Side-chain swaps in a nanobody against a Desulfoluna S9 peptidase

The surface covered by the binder was a patch of helices and adjoining loops on the peptidase S9 prolyl oligopeptidase catalytic domain-containing protein from Desulfoluna. It combined nonpolar side chains, exposed backbone and several acidic groups. The binder was a nanobody of 125 residues. All structures and changes in binding described here were computed, not measured.

Target sequence: MTQKEITIPVSGLHLKAVLHMPEATNPPVVIGSHGLLSTKDSGKQLTLAARCNAFGAAYLRLDHRGCGDSEGRFLDTTLATRVDDLLAASGLLRDMGLADNGLALFGSSMGGATCLASWQLLMDRGFPIKGMVSLAAPVDGTGITEAAIAAQKELHDVPLSYYQENMGFDITPGLSGIHHILVVHGDNDEIVPIGNAHKIMAETGPPKDLIINHGGDHRMSDADHQARFFTRATAWLKTALLES

Starting nanobody sequence: DVQLVESGGGLVQAGGSLRLSCAASGFTISDYNMYWGRQAPGKGREWVSGIHSSSVMVAYASSVKGRFTISRDNAKNTLYLQMNNLKPEDTALYYCAKSPSGPLKIKVDDPNNYWGQGTQVTVSS

Predicted complex (target, then binder):
């Protein structure tokens, strides 16, 4: 198993990513999209990369523009720019000969919304998209803005205006063609209400499954919730990529 | 010739509904992000809503979210805005637009935006 630093050109910017290659020949690939204030180096990204390599899939963890090691300014970013980043990453993988044998997506929070919004666009571009795992993903950004209002008195790292201007999205129109999705969500999520997970389940097609973390928060801080998430997400991605 | 022609405006009571249309010609709307903006009396133009070229996502100004719905019919090359539960503060000249850039919130003062002529919406108390 090897790791390779990858540079993804998009919109005149250079994004940084790490590609984890398994021992398998011509592996399928998972792309991980991180949450709004996170990076490619989050624990969830690193753990899933290792787990995907163990079952014979490659894993790409990217820093979205304005995040981590990637170029761009965070305050210029939107859900639409994150979608463009993911599409550019997918195109680069295809140019490298990697996306032809199956593609799946993982995203947490805003990364989940990014993956959901990208599904139909990837299908339209002829990618062999096989499945997805979403964790605490918003369909609608209203809850994020409300949570930011409540939290920003304690932390002043990102202006409230950013949330007010950029969280007005609704990705419901793009959901109807999605299938092979595992939705994971805490029913006590203080940032993205559980109703978002129910909306995803209502609008997407089978096969699909929903895991509710009872008492679970947005960050999935409970260790038992984390353990179950990694077990179920790994199994879902393996089945979607290797058995469908 | 690129043209955007808005219609469907009119006088309506508060709480009422209107559906605006924007007929596009000279280009294919499915190739672009499309937008609605409005200009209230004595105010500058403001963004109201945007729809991605693929229609997979939409966005709304906070003042209209939950009341207005943007949509498009690519076969008719037409953009729509369904406006429900209208309020007197929604009174404005409503414009549709296309822009060369990708965000769903249009920068209303960008000189590269192409705006239609507008359709008047008047909401009485």
């Amino acid at each position: 198993m090897t790791q390779k630093e990858i540079t993804i050109p998009v919109s005149g910017l250079h994004l940084k990513a790490v590609l984890h290659m398994p021992e398998a020949t011509n592996p399928p690939v998972v792309i991980g999209s991180h949450g709004l204030l996170s990076t490619k180096d989050s624990g969830k990204q690193l753990t899933l990369a290792a787990r995907c390599n163990a079952f014979g899939a490659a894993y790409l963890r990217l820093d979205h523009r304005g995040c981590g090691d990637s170029e761009g300014r965070f305050l210029d970013t939107t859900l639409a720019t994150r979608v463009d980043d993911l599409l550019a990453a997918s195109g680069l993988l295809r140019d490298m000969g990697l996306a032809d044998n199956g593609l799946a997506l993982f995203g947490s929070s805003m990364g989940g919304a990014t993956c959901l919004a990208s599904w139909q666009l990837l299908m339209d571009r002829g990618f062999p998209i096989k499945g997805m795992v979403s964790l605490a993903a918003p369909v609608d950004g209203t809850g994020i803005t409300e949570a930011a209002i409540a939290a920003q008195k304690e932390l002043h790292d990102v202006p409230l205006s950013y949330y007010q201007e950029n969280m007005g999205f609704d990705i419901t129109p793009g959901l109807s063609g999605i299938h092979h999705i595992l939705v994971v969500h805490g029913d006590n999520d203080e940032i993205v209400p559980i109703g978002n997970a129910h909306k995803i389940m209502a609008e997407t097609g089978p096969p699909k499954d929903l895991i509710i973390n009872h008492g679970g928060d947005h960050r999935m801080s409970d260790a038992d919730h984390q353990a179950r998430f990694f077990t179920r997400a790994t199994a879902w991605l393996k089945t979607a990529l290797l058995e469908s | 010739d690129v043209q955007l022609v808005e219609s469907g405006g009119g006088l309506v009571q508060a709480g009422g509904s209107l559906r605006l249309s924007c007929a596009a010609s000279g280009f294919t709307i499915s190739d672009y992000n499309m937008y609605w903006g409005r200009q209230a009396p004595g105010k500058g133009r403001e963004w109201v809503s945007g729809i991605h070229s693929s229609s997979v996502m939409v966005a709304y100004a906070s003042s209209v979210k939950g009341r207005f719905t943007i949509s498009r019919d690519n076969a008719k090359n037409t953009l729509y805005l369904q406006m429900n539960n209208l309020k007197p503060e929604d009174t404005a000249l409503y414009y549709c637009a296309k822009s060369p850039s990708g965000p769903l919130k249009i920068k209303v003062d960008d000189p590269n935006n192409y705006w239609g002529q507008g359709t008047q919406v008047t909401v009485s108390s």

Residues were numbered sequentially along each chain, not by an antibody scheme. At the start, His52 and Ser54 in the binder's CDR2 loop lay against target Leu121, and binder residues 56 to 58 ran along the neighbouring surface. In the framework, Tyr60 made a backbone hydrogen bond with target Gly168, and Lys65 a salt bridge with target Asp140. Each round applied one or two swaps to the working design, the best ranked up to that point.

The first round swapped binder Ser54 to Tyr, where the serine had rested on target Leu121. In summary, the prediction was a large setback, and the swap was dropped. The variant could not be placed reliably on the target, so its contacts were unknown; a rigid aromatic ring may have been hard to accommodate beside the helix.

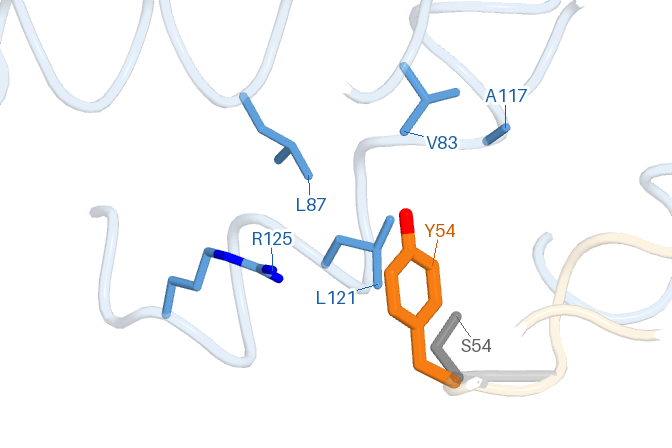
Ser54 to Tyr, overlaid on the earlier pose, with the old side chain gray, the new one orange, and target residues including Val83, Leu121 and Arg125 blue. Each close-up shows one of several predicted models, with close polar atoms joined by dashes; the text counts only contacts that most of the models share.

The second round changed binder Ser55 to Asp and Val58 to Phe. Ser55 had grazed target Pro173, while Val58 had lain against Pro173 and Asp170, sharing a backbone hydrogen bond with the latter. In models of the complex, this variant bound far less favorably than the working design and was set aside. No dependable arrangement emerged. A new negative charge near target Asp170, or a ring crowding the backbone pairing, could have been responsible.

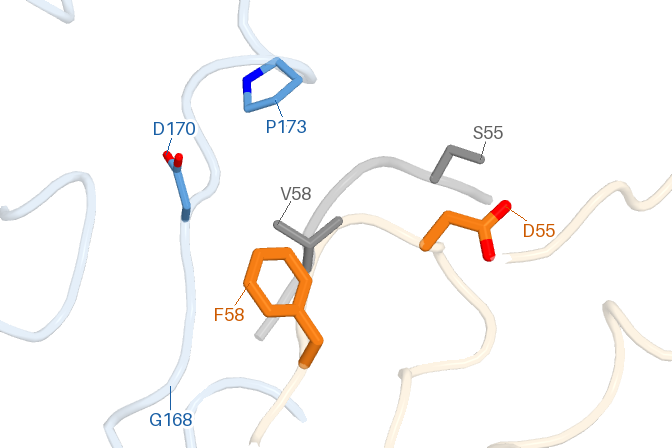
Ser55 to Asp and Val58 to Phe, with target Gly168, Asp170 and Pro173.

The third round combined binder Val56 to Gln with Met57 to Asn. Val56 had contacted target Gln120, Leu121 and Gly174, with a backbone hydrogen bond to Gly174, and Met57 had nestled among target Leu79, Ala80, Val83 and Ile171. When both swaps were introduced, the predicted complex was much weaker, and neither was kept. Its geometry was uncertain, but polar amides probably suited this largely nonpolar surface poorly, since burying them costs hydrogen bonds to water.

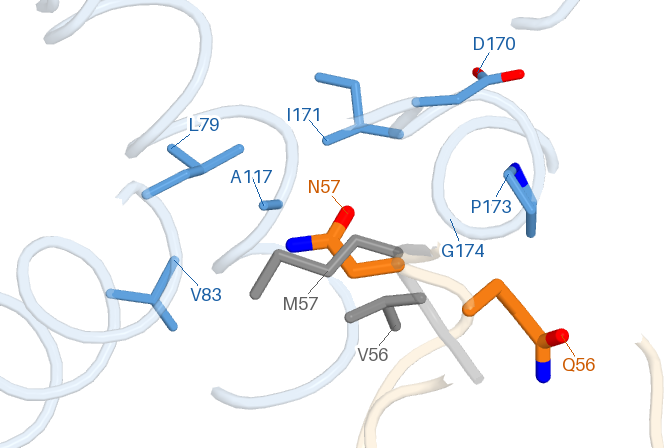
Val56 to Gln and Met57 to Asn, overlaid on the earlier pose, with target Leu79, Val83, Ile171 and Gly174.

The fourth round swapped Pro103 to Asp in the binder's CDR3, where the proline had made no lasting contact. With this variant, binding was expected to increase, and it became the working design. Asp103 formed a hydrogen bond with Thr78 in a target loop. Pairing a carboxylate with that residue plausibly outweighed an accompanying loss of packing between binder Ser54 and target Leu121.

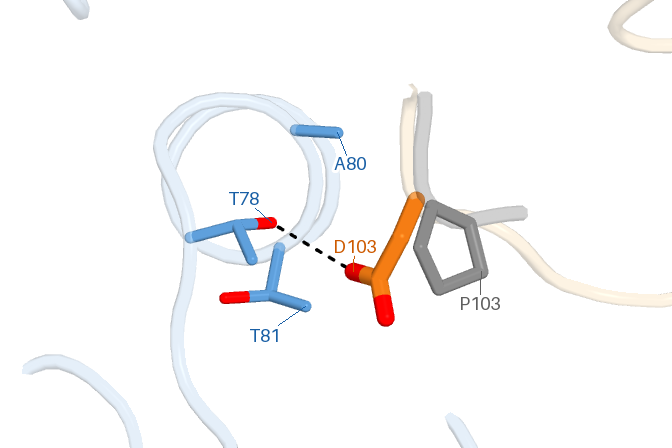
Pro103 to Asp, with target Thr78, Ala80 and Thr81.

The fifth round changed binder Met57 to Ile, within the cluster formed by target Leu79, Ala80, Val83 and Ile171. The predicted consequence was greatly weakened binding, so methionine stayed. No trustworthy placement was found. Because isoleucine is also nonpolar, the site appeared to depend on shape as well, perhaps on the reach and flexibility of an unbranched chain.

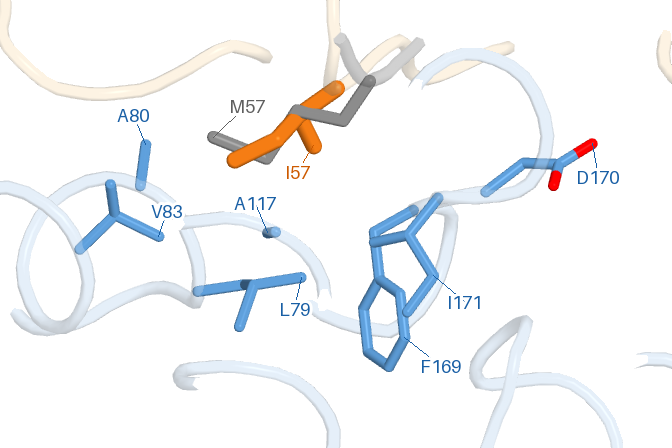
Met57 to Ile, with target Leu79, Ala80, Val83 and Ile171.

The sixth round paired binder Met57 to Ser with Val58 to Ile. Met57 had occupied the same cluster, and Val58 had held its backbone bond to target Asp170. The resulting complex was predicted to be far looser than with the working design, and the pair was discarded. Its contacts could not be assigned. Losing methionine's nonpolar bulk seemed a sufficient explanation, although the effect of Ile58 was not separated.

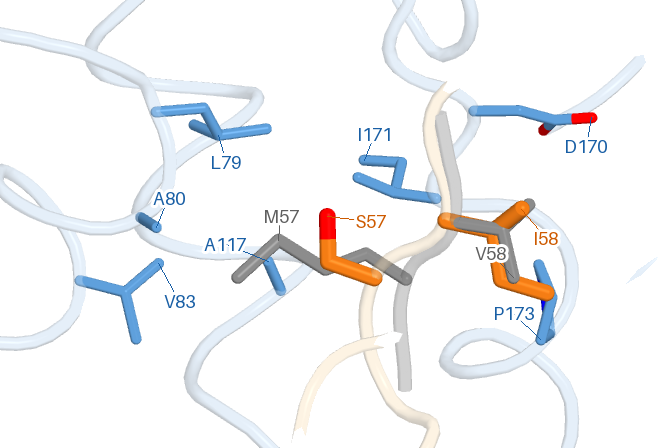
Met57 to Ser and Val58 to Ile, overlaid on the earlier pose, with target Leu79, Val83, Asp170 and Ile171.

The seventh round swapped binder Gly102 to Met, where the glycine had only brushed target Ala80. The computed result amounted to a major setback, and glycine was retained. The model settled on no clear binding mode; a long side chain may have fitted poorly, or disturbed a loop conformation that glycine allowed.

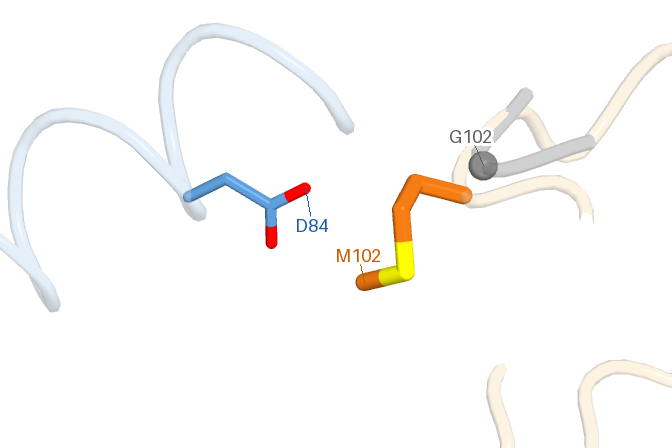
Gly102 to Met, with target Asp84.

The eighth round changed binder Ser54 to Leu and Gly102 to Ile. The old residues had made glancing contact with target Leu121 and Ala80, respectively. In the modelled complex, the variant bound much less favorably than the working design and was not carried forward. Without a reliable structure, the loss could not be traced to either swap.

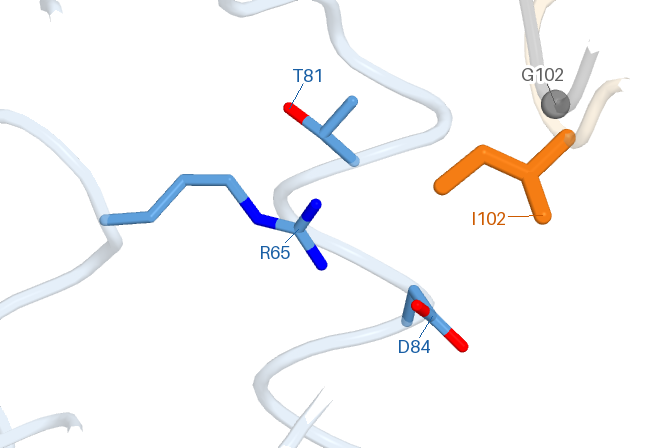
Gly102 to Ile, with target Arg65, Thr81 and Asp84.

The ninth round combined binder Ser55 to Gly with Gly102 to Ile, at positions that had lightly touched target Pro173 and Ala80, respectively. When these were introduced, the predicted complex was tighter, and both entered the working design. Gly55 still only grazed Pro173, whereas Ile102 packed against Thr81 and Asp84 on a target helix. That packing may have helped, but the same isoleucine had been present in the eighth round. Either Leu54 had been harmful there, or Gly55 supplied backbone freedom that the new fit required.

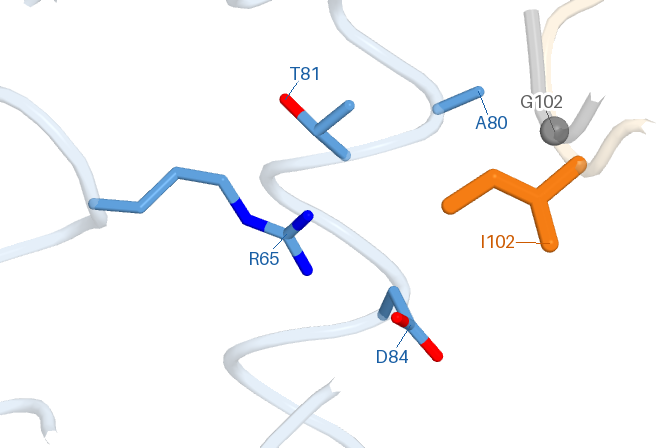
Gly102 to Ile, with target Arg65, Ala80, Thr81 and Asp84.

The tenth round swapped binder Val56 to Ile, where valine had met target Gln120, Leu121 and Gly174. Binding was expected to decrease relative to the working design, and valine remained. Ile56 preserved those contacts and the backbone bond, and also reached target Ala117, but binder Met57 lost its contact with target Val83. The extra carbon may have gained its place at the neighbour's expense.

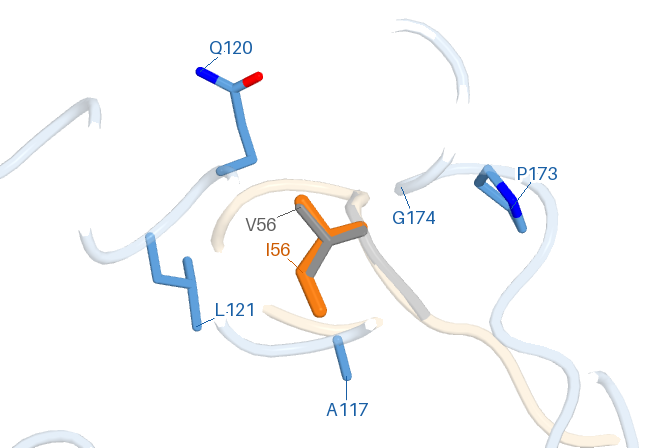
Val56 to Ile, with target Ala117, Gln120, Leu121 and Gly174.

The eleventh round changed binder Pro100 to Asp and Lys105 to Arg. Pro100 had lacked a steady partner, and Lys105 had scarcely reached target Glu165. The predicted consequence was strengthened binding, and both swaps were adopted. Arg105 lay against Glu165 and formed a salt bridge with it, an interaction suited to arginine's broad, charged tip. This was the likelier source of the gain, although Asp100, still without a steady contact, could have influenced the loop.

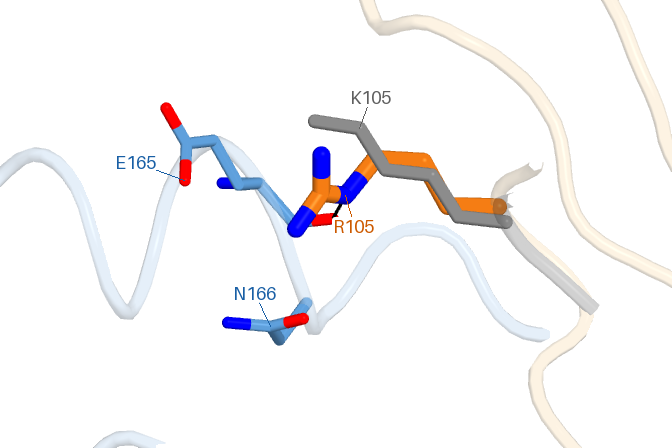
Lys105 to Arg, with target Glu165 and Asn166.

The twelfth round paired binder Val58 to Ala with Ile102 to Leu. Val58 had packed against target Asp170 and bonded to its backbone, while Ile102 had rested on target Thr81 and Asp84. The complex bearing these swaps was predicted to be much looser, and the working design stood. No convincing placement was obtained. Trimming one side chain and moving the branch of the other may each have cost packing.

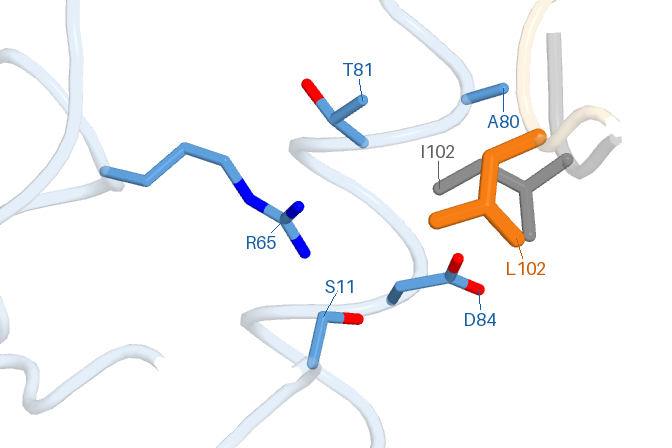
Ile102 to Leu, with target Arg65, Ala80, Thr81 and Asp84.

The thirteenth round swapped binder Ala59 to Tyr, where alanine had skimmed target Gly168 and Phe169. Overall, the prediction was a setback, and alanine was kept. Tyr59 packed against both residues and hydrogen-bonded to the backbone of target Leu79. These added contacts did not explain the lower ranking.

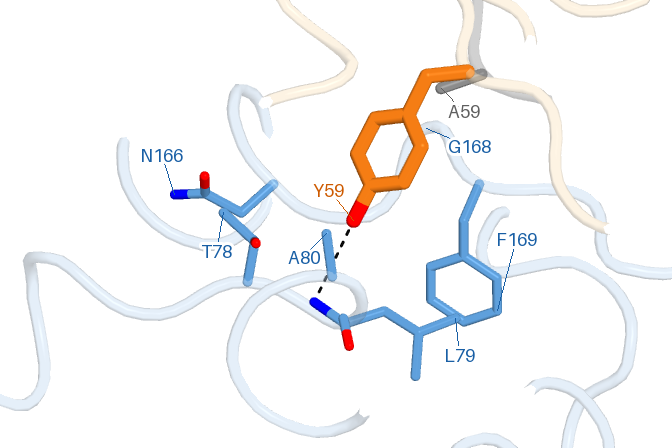
Ala59 to Tyr, with target Leu79, Gly168 and Phe169.

The fourteenth round changed binder Ser54 to Lys, where serine had been in marginal contact with target Leu121. In models of the complex, this variant bound more favorably than the working design and replaced it. Lys54 packed against Leu121. Its slender, flexible chain could probably lie along the leucine with the charge left in water, an option unavailable to the tyrosine and leucine tried in earlier backgrounds.

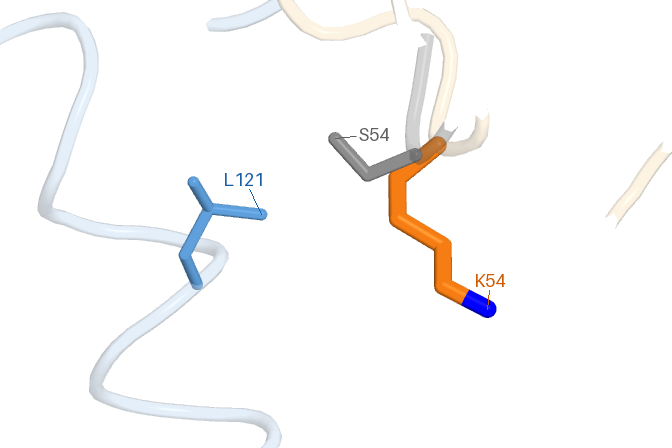
Ser54 to Lys, with target Leu121.

This variant was the best overall, with predicted binding far better than at the start and a confidently modelled interface. It carried Ser54 to Lys, Ser55 to Gly, Pro100 to Asp, Gly102 to Ile, Pro103 to Asp and Lys105 to Arg.

Final nanobody sequence: DVQLVESGGGLVQAGGSLRLSCAASGFTISDYNMYWGRQAPGKGREWVSGIHSKGVMVAYASSVKGRFTISRDNAKNTLYLQMNNLKPEDTALYYCAKSDSIDLRIKVDDPNNYWGQGTQVTVSS

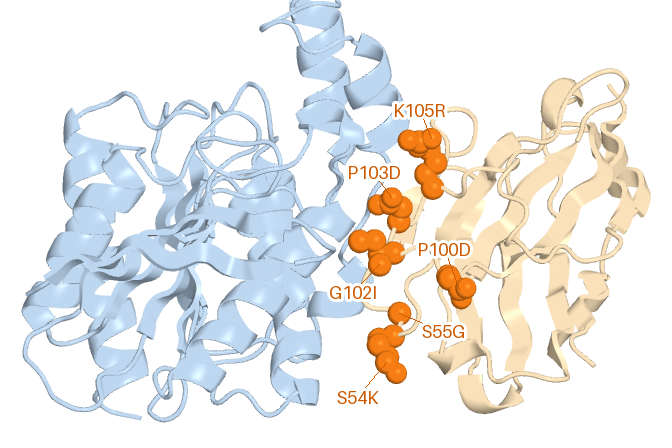
The whole final complex, with the target pale blue, the binder pale orange, and side chains differing from the start as orange spheres.

Taken together, the predictions favored a binder with a closely fitted CDR2 core: Val56 against target Gln120 and Leu121, an unbranched Met57 among target Leu79, Ala80 and Ile171, and Val58 beside target Asp170. Backbone bonds from binder positions 56, 58 and 60 aligned this segment, supported by His52 on target Leu121 and the salt bridge from Lys65 to target Asp140. Around that core they favored a flexible lysine at binder position 54 and a hydrogen-bonding aspartate at 103. They also favored isoleucine at 102 against target Thr81 and Asp84, and arginine at 105 facing target Glu165, though these gains were seen only alongside Gly55 and Asp100, respectively. They disfavored isoleucine at 56 or 57, tyrosine at 54 or 59, methionine at 102, and the paired swaps that made the core polar or replaced Val58. At positions 56 and 59, a larger side chain touched more of the target yet lowered predicted binding.